An aspartate on a loop, beside a patch of hydrophobic side chains and a helical histidine, marks this site on the target, sarcosine oxidase subunit gamma from Alphaproteobacteria. The binder is a nanobody. All structures and outcomes here are computed predictions, and none comes from an experiment.

Target sequence: MTYDVAIVRQPLNALFDLKGSPAAIQNWAADVLPTLPERPNSRTGQASVELYHVGRNHWIARAPLEQEAELEKHLSPTNCPAEISIVRVSDTLTFFRVVGPQADEVMSIACPLDIHETEFGEETVTYTELFGLKALIMRCEDGFEFAVEQSFGDMAEDYLSRAVA

Starting nanobody: EVQLLESGGGEVQPGGSLRLSCAASGSTDALLRASWYRQAPGKQREWVSTIKPFDATEYAESVKGRFTISRDNAKNTLYLQMSSLRAEDTAVYYCARRRRGGPPDDLGSYYWGQGTLVTVKP

Folding the sequences together gives this model.
Amino acid sequence: MTYDVAIVRQPLNALFDLKGSPAAIQNWAADVLPTLPERPNSRTGQASVELYHVGRNHWIARAPLEQEAELEKHLSPTNCPAEISIVRVSDTLTFFRVVGPQADEVMSIACPLDIHETEFGEETVTYTELFGLKALIMRCEDGFEFAVEQSFGDMAEDYLSRAVA
Amino acid sequence: EVQLLESGGGEVQPGGSLRLSCAASGSTDALLRASWYRQAPGKQREWVSTIKPFDATEYAESVKGRFTISRDNAKNTLYLQMSSLRAEDTAVYYCARRRRGGPPDDLGSYYWGQGTLVTVKP
Repeated sequence: MTYDVAIVRQPLNALFDLKGSPAAIQNWAADVLPTLPERPNSRTGQASVELYHVGRNHWIARAPLEQEAELEKHLSPTNCPAEISIVRVSDTLTFFRVVGPQADEVMSIACPLDIHETEFGEETVTYTELFGLKALIMRCEDGFEFAVEQSFGDMAEDYLSRAVA
Repeated sequence: EVQLLESGGGEVQPGGSLRLSCAASGSTDALLRASWYRQAPGKQREWVSTIKPFDATEYAESVKGRFTISRDNAKNTLYLQMSSLRAEDTAVYYCARRRRGGPPDDLGSYYWGQGTLVTVKP
């Protein structure tokens, strides 16, 4: 079956891994990052910077790559308090968009997660499996966005291309 | 060790315009996230506007559409362009920014300028 979707690999992103108590991270990073998302598997954003709540006391910050140097300067990972951890991880993930009228169907083939809007809304972001690969997945305006480890990017692209053809 | 100095206040007629400036020193990122507050005589200090990284802006409902916050990083200066001024805009205007490591809601920990007076005359 041929699906009416487009699969678009995104440019590299600035990514930072954040671990620690929410209060400590907020007090340290409030000038640079949006408010930390409160609920597990939720996200917040401001301008071009997004935060994903991906685990217990664990967030990922994402921004356009051209903002990486400024974000790293102001987040100051090497000088942050001992009770929090900030690590630049920008080159570890590659992002794809799966957009179009059949995006839900294509993602249902690739992913065991129930992606129905009542269970997986616009604020939801979570780790799951995509063709057996660990993937971060979220909704976007016209479908889905997901990320896999950079080393699996070509494989994920190939699997999706075959699934939609 | 951030220092903030406001200027540009004065008297203006209703409907008029003013541009306030806040010169910052002591750090190259002094205005990364910075705000304007105002305090009318006998009232509590109230938030007016905030500029954030990558030029994101927020405004109090009472000033939306009339005030514009901006900054010039080369001059390390924060601006507030005020237009369509009204009598209720009469206040001392302050620029402010949070100290790193302090709680965001603790205004006592912020760096503050000395303020500049804006008077909208009838």

Numbering runs sequentially along each chain and follows no antibody scheme. Initially, the binder's Arg97 and Arg98 form salt bridges with that aspartate, Asp31, while its Phe54 lies against target Gln67, Glu70 and Leu71. Each trial makes two swaps in the template, the best nanobody so far.

Trial 1 combines D29Y in CDR1 with P53R in CDR2, and predicted affinity falls. In the template, Asp29 hydrogen-bonds to target His74, and Pro53 rests against target Asp31 and Val32. The variant cannot be placed reliably, so its contacts offer no explanation.

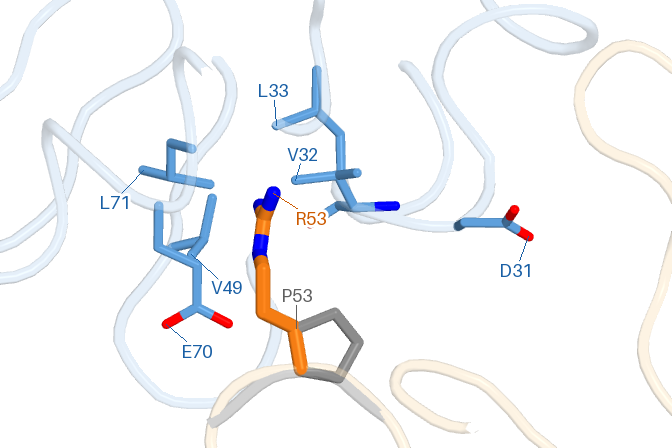
P53R overlaid on the template's pose near target Asp31 and Val32, with the old side chain gray, the new one orange and target residues blue. The close-ups each come from a single predicted structure, whose polar contacts are dashed; the text goes by what most predictions agree on, which may be fewer bonds.

With P53L and the CDR3 swap P104V, trial 2 is predicted to bind more tightly. Leu53 keeps contact with target Val32 and reaches Glu70 and His74, plausibly filling more space than proline. Val104 only grazes target Asn27 and Ala30. Both swaps enter the template.

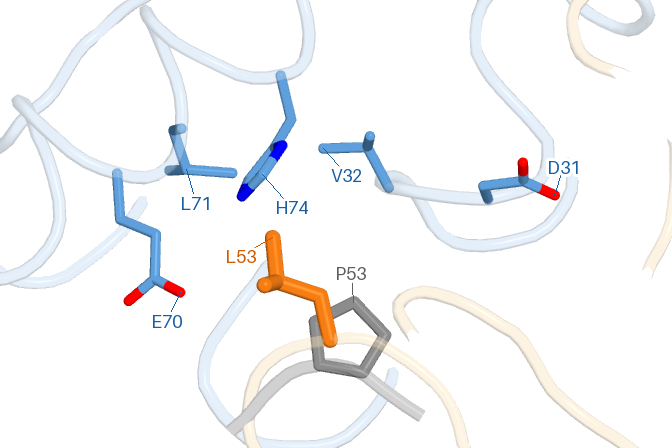
P53L beside target Val32, Glu70 and His74.

In trial 3, F54H in CDR2 and R100W in CDR3 make the modelled interaction much weaker. The swaps replace a phenyl ring lying against target Val49 and Leu71, and an arginine that bonds to the target backbone at Trp28 and His74. No dependable pose emerges, though histidine may be too polar for that patch.

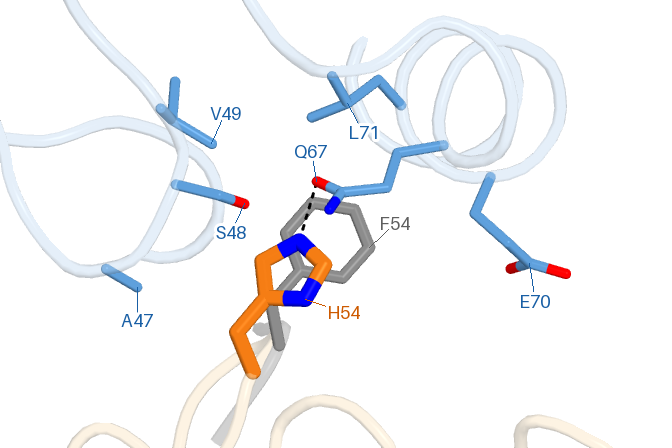
F54H among target Val49, Gln67, Glu70 and Leu71.

Trial 4, carrying R33Y in CDR1 and L53N, is a poorer predicted binder. Tyr33 contacts target Asp31, as arginine does, and adds Ala30. Asn53 gains a backbone hydrogen bond to target Asp31 but loses Glu70 and His74, suggesting a cost in packing.

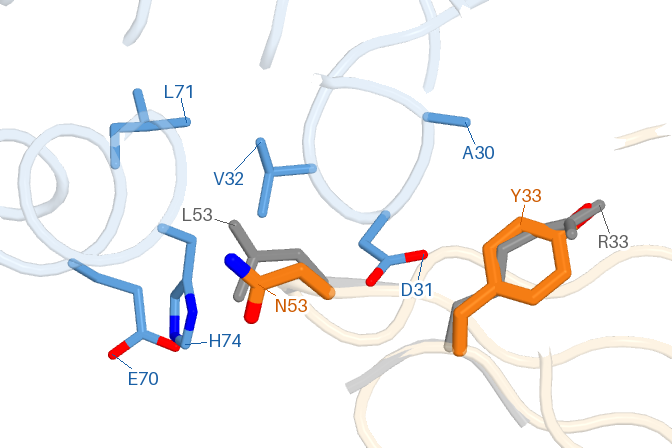
L53N and R33Y near target Ala30, Asp31 and Val32.

E58R in CDR2 and G108R in CDR3 leave predicted affinity about level in trial 5. Binder position 58 loses its hydrogen bond to target Gln46, and position 108 has no lasting contact either way. New bonds to the target backbone elsewhere may compensate. Neither swap is kept.

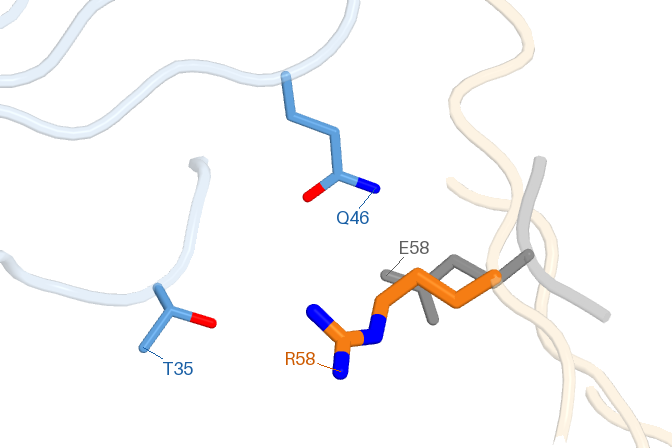
E58R beside target Thr35 and Gln46.

Trial 6 introduces L32Q in CDR1 and T57L in CDR2, and predicted affinity rises. Where leucine leans on target Asp31 and His74, the amide of Gln32 hydrogen-bonds to target Glu70 and His74. The binder's Leu57 bonds through its backbone to target Gln46, and its Asp29 and Arg33 gain salt bridges to target Lys73 and Asp31. These polar pairings may explain the gain, and both swaps are carried forward.

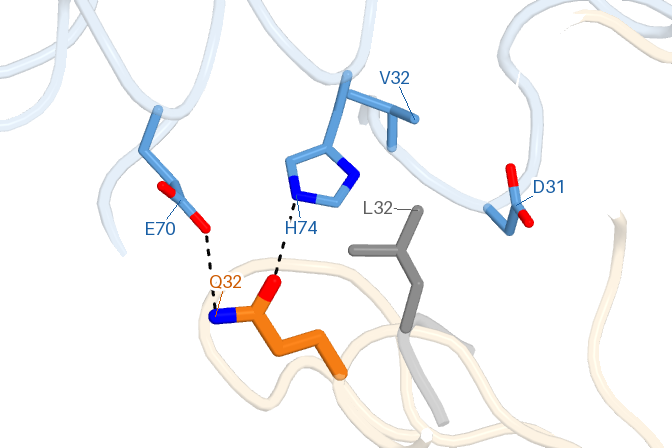
L32Q near target Glu70 and His74.

With Q32K and E58Y, trial 7 is predicted to bind more weakly. Lys32 gives up glutamine's hydrogen bonds and puts a positive charge near target Lys73, which probably repels it. Tyr58 makes fuller contact with target Gln46, but binder Lys52 loses its bond there.

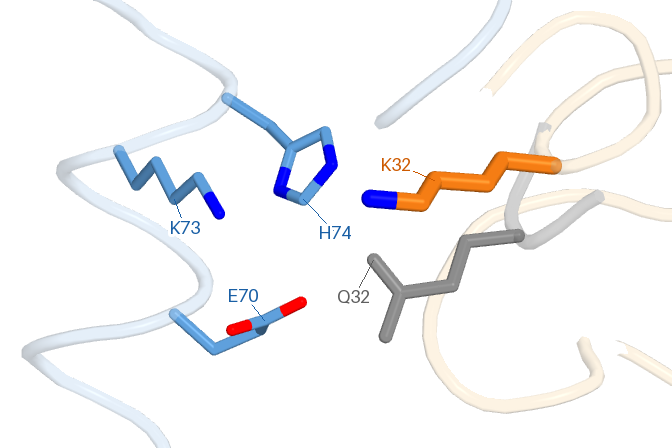
Q32K near target Glu70, Lys73 and His74.

Trial 8 pairs R33Q with V104Q, and the modelled interaction gets weaker. Gln33 still touches target Asp31 but lacks arginine's salt bridge and its bond to target His74. Gln104 trades a backbone hydrogen bond with target Asn27 for contact with Ala30. Either loss could matter.

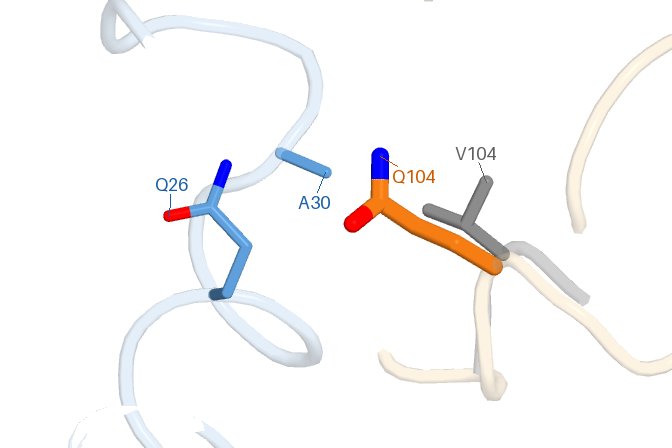
V104Q near target Gln26 and Ala30, with the template overlaid on the new pose.

L53F and F54S make trial 9 a far poorer predicted binder. The template's Leu53 and Phe54 together cover target Val32, Val49 and Leu71. The variant's pose is uncertain, but enlarging one side chain while shrinking its neighbour could spoil that hydrophobic fit.

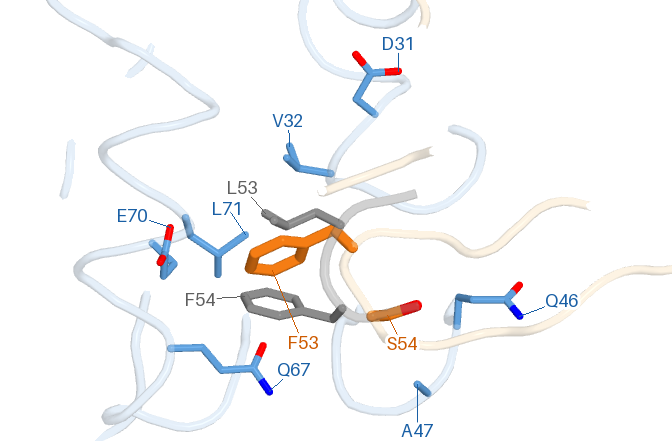
L53F and F54S near target Val32, Gln67, Glu70 and Leu71.

Trial 10 tests L53D and R100E, and predicted affinity drops. Asp53 hydrogen-bonds to target His74, but loses Leu71 and brings its negative charge close to target Glu70. That cost may outweigh any relief from removing binder Arg100's positive charge beside target Lys73.

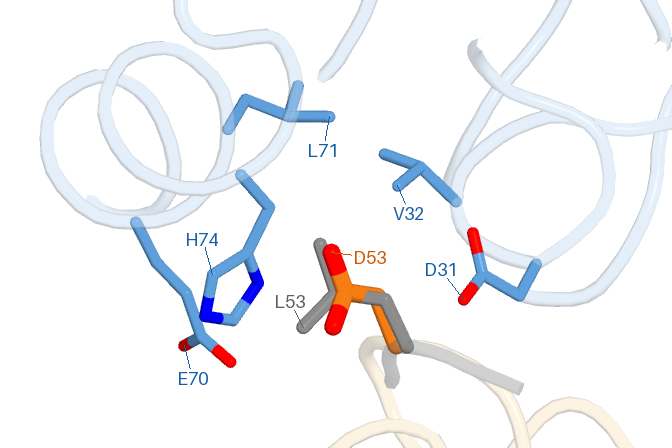
L53D among target Val32, Glu70, Leu71 and His74.

In trial 11, R33N and E58N weaken the modelled interaction. Asn33 hydrogen-bonds to target Asp31 in place of the salt bridge and no longer reaches Val32 or His74. Asn58 gains a bond to target Gln46 while binder Lys52 loses its own, so that exchange may add little.

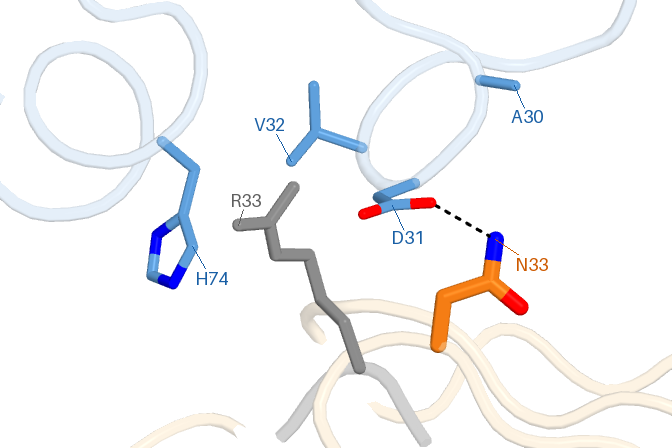
R33N near target Asp31, Val32 and His74.

Trial 12, with R33A and the CDR2 swap K52L, is predicted to bind far more weakly. Lys52 donates hydrogen bonds to target Gln46 and the target backbone at Ala30 and Leu33, which leucine's side chain cannot do. Ala33 also forfeits the salt bridge to target Asp31, so both swaps may contribute.

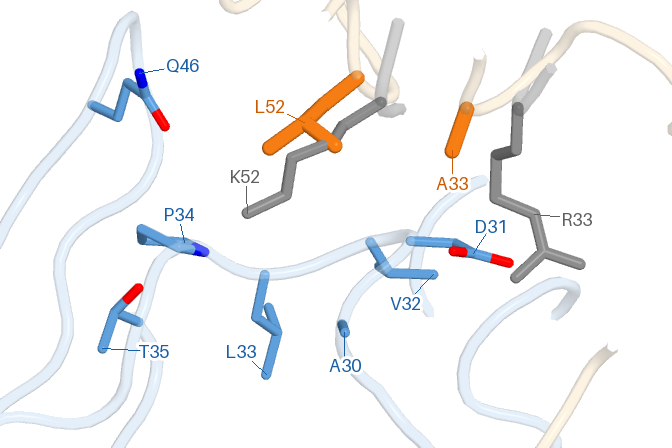
K52L and R33A near target Ala30, Asp31, Leu33 and Gln46.

R100W and G101L, both in CDR3, leave the modelled interaction essentially unchanged in trial 13. Trp100 lies against target Lys73 and His74 without arginine's like charge, and Leu101 reaches target Asn79. Neither is kept. This tolerance hints that F54H is the costlier swap in trial 3, although the templates differ.

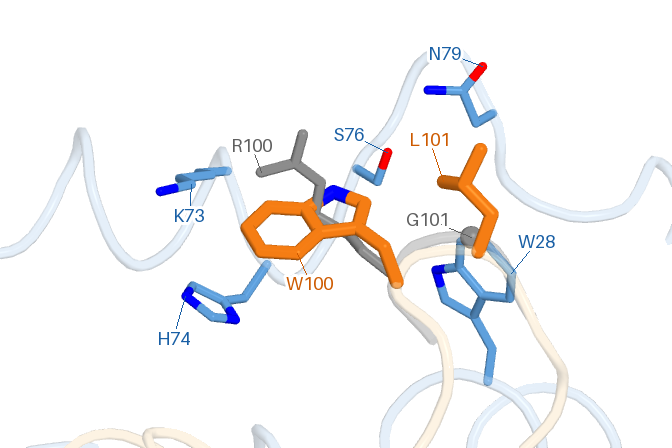
R100W and G101L near target Lys73, His74 and Asn79.

Trial 14 makes the swaps L53H and V104H, and the modelled interaction gets much weaker. In the template, Leu53 nestles against target Val32, Leu71 and His74, while Val104 rests on target Asn27 and shares a backbone hydrogen bond with it. The variant has no trustworthy pose to compare, but a polar ring may suit the largely hydrophobic surroundings of binder position 53 poorly.

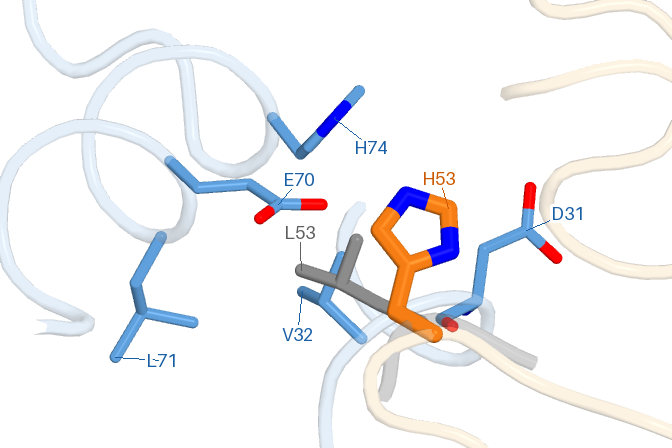
L53H among target Val32, Glu70, Leu71 and His74.

Trial 15 joins R33G to G102L in CDR3 and gives a better predicted binder. Gly33 loses arginine's bonds to target Asp31 and His74, and Leu102 merely brushes target Asn27, so local contacts do not explain the gain. The loops may resettle, since binder Arg98 and Arg100 gain bonds to the target backbone at Asn27 and Trp28. Both swaps join the template.

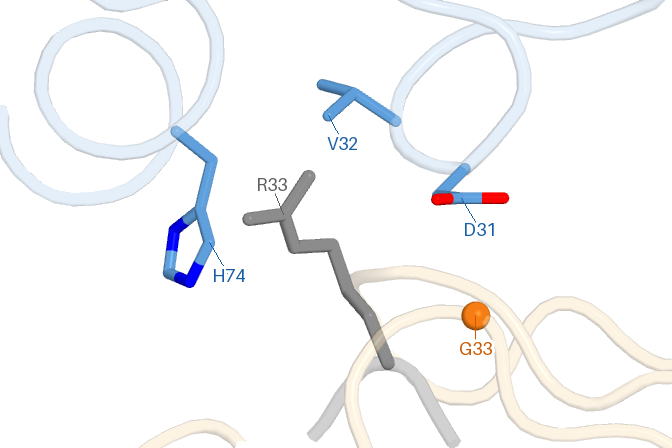
R33G near target Asp31, Val32 and His74.

With F54Y and L57N in trial 16, predicted affinity falls sharply. Tyr54 retains target Val49 and Leu71 and bonds to His74, but leaves Gln67 and Glu70. Asn57 makes no lasting contact, and binder Lys52 loses its bonds to target Leu33 and Gln46. The added hydroxyl may displace CDR2, though neither swap is tested alone.

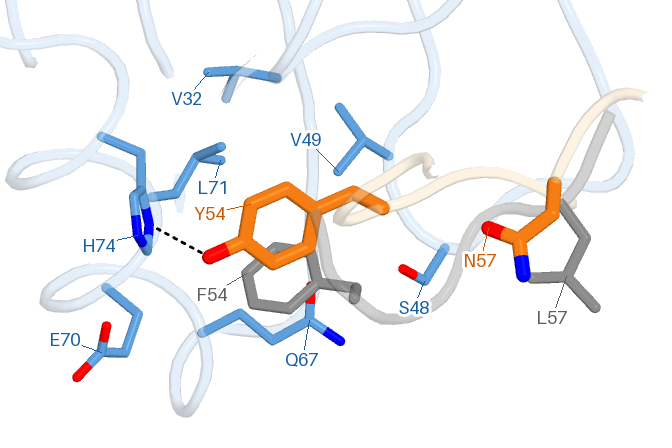
F54Y and L57N with target Val49, Gln67, Glu70, Leu71 and His74.

The best design overall comes from trial 15. It carries L32Q, R33G, P53L, T57L, G102L and P104V, has a confidently modelled interface, and is predicted to bind far more tightly than the start.

Final nanobody: EVQLLESGGGEVQPGGSLRLSCAASGSTDALQGASWYRQAPGKQREWVSTIKLFDALEYAESVKGRFTISRDNAKNTLYLQMSSLRAEDTAVYYCARRRRGLPVDDLGSYYWGQGTLVTVKP

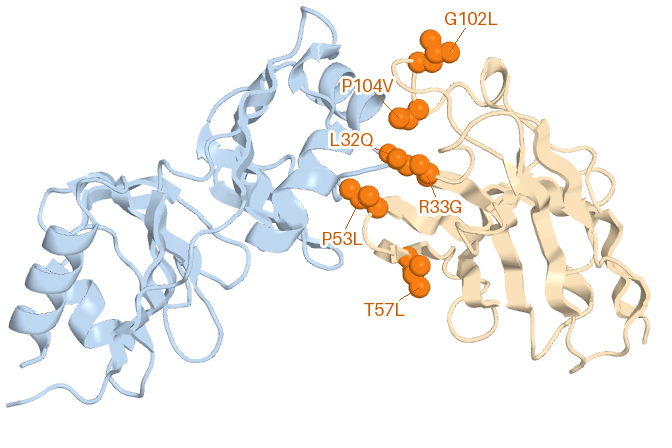
The final complex, with the target pale blue, the binder pale orange and side chains that differ from the start as orange spheres.

The predictions favor an interface centred on the binder's CDR2: leucine at 53 against target Val32, Leu71 and His74, phenylalanine at 54 against target Val49 and Leu71, and lysine at 52 donating hydrogen bonds to the target's loop backbone and Gln46. Around this core, binder Arg98 pairs with target Asp31, binder Arg100 bonds to the target backbone, and a neutral glutamine at 32 meets target His74. Binder position 33 does not require arginine, although glycine is its only replacement found in an improved design.

Because the swaps come in pairs, individual effects remain inferences. Within that limit, the predictions favor avoiding charged, polar or aromatic side chains at binder position 53, polar groups at 54, loss of the hydrogen-bond donor at 52, and a positive charge at 32 near target Lys73.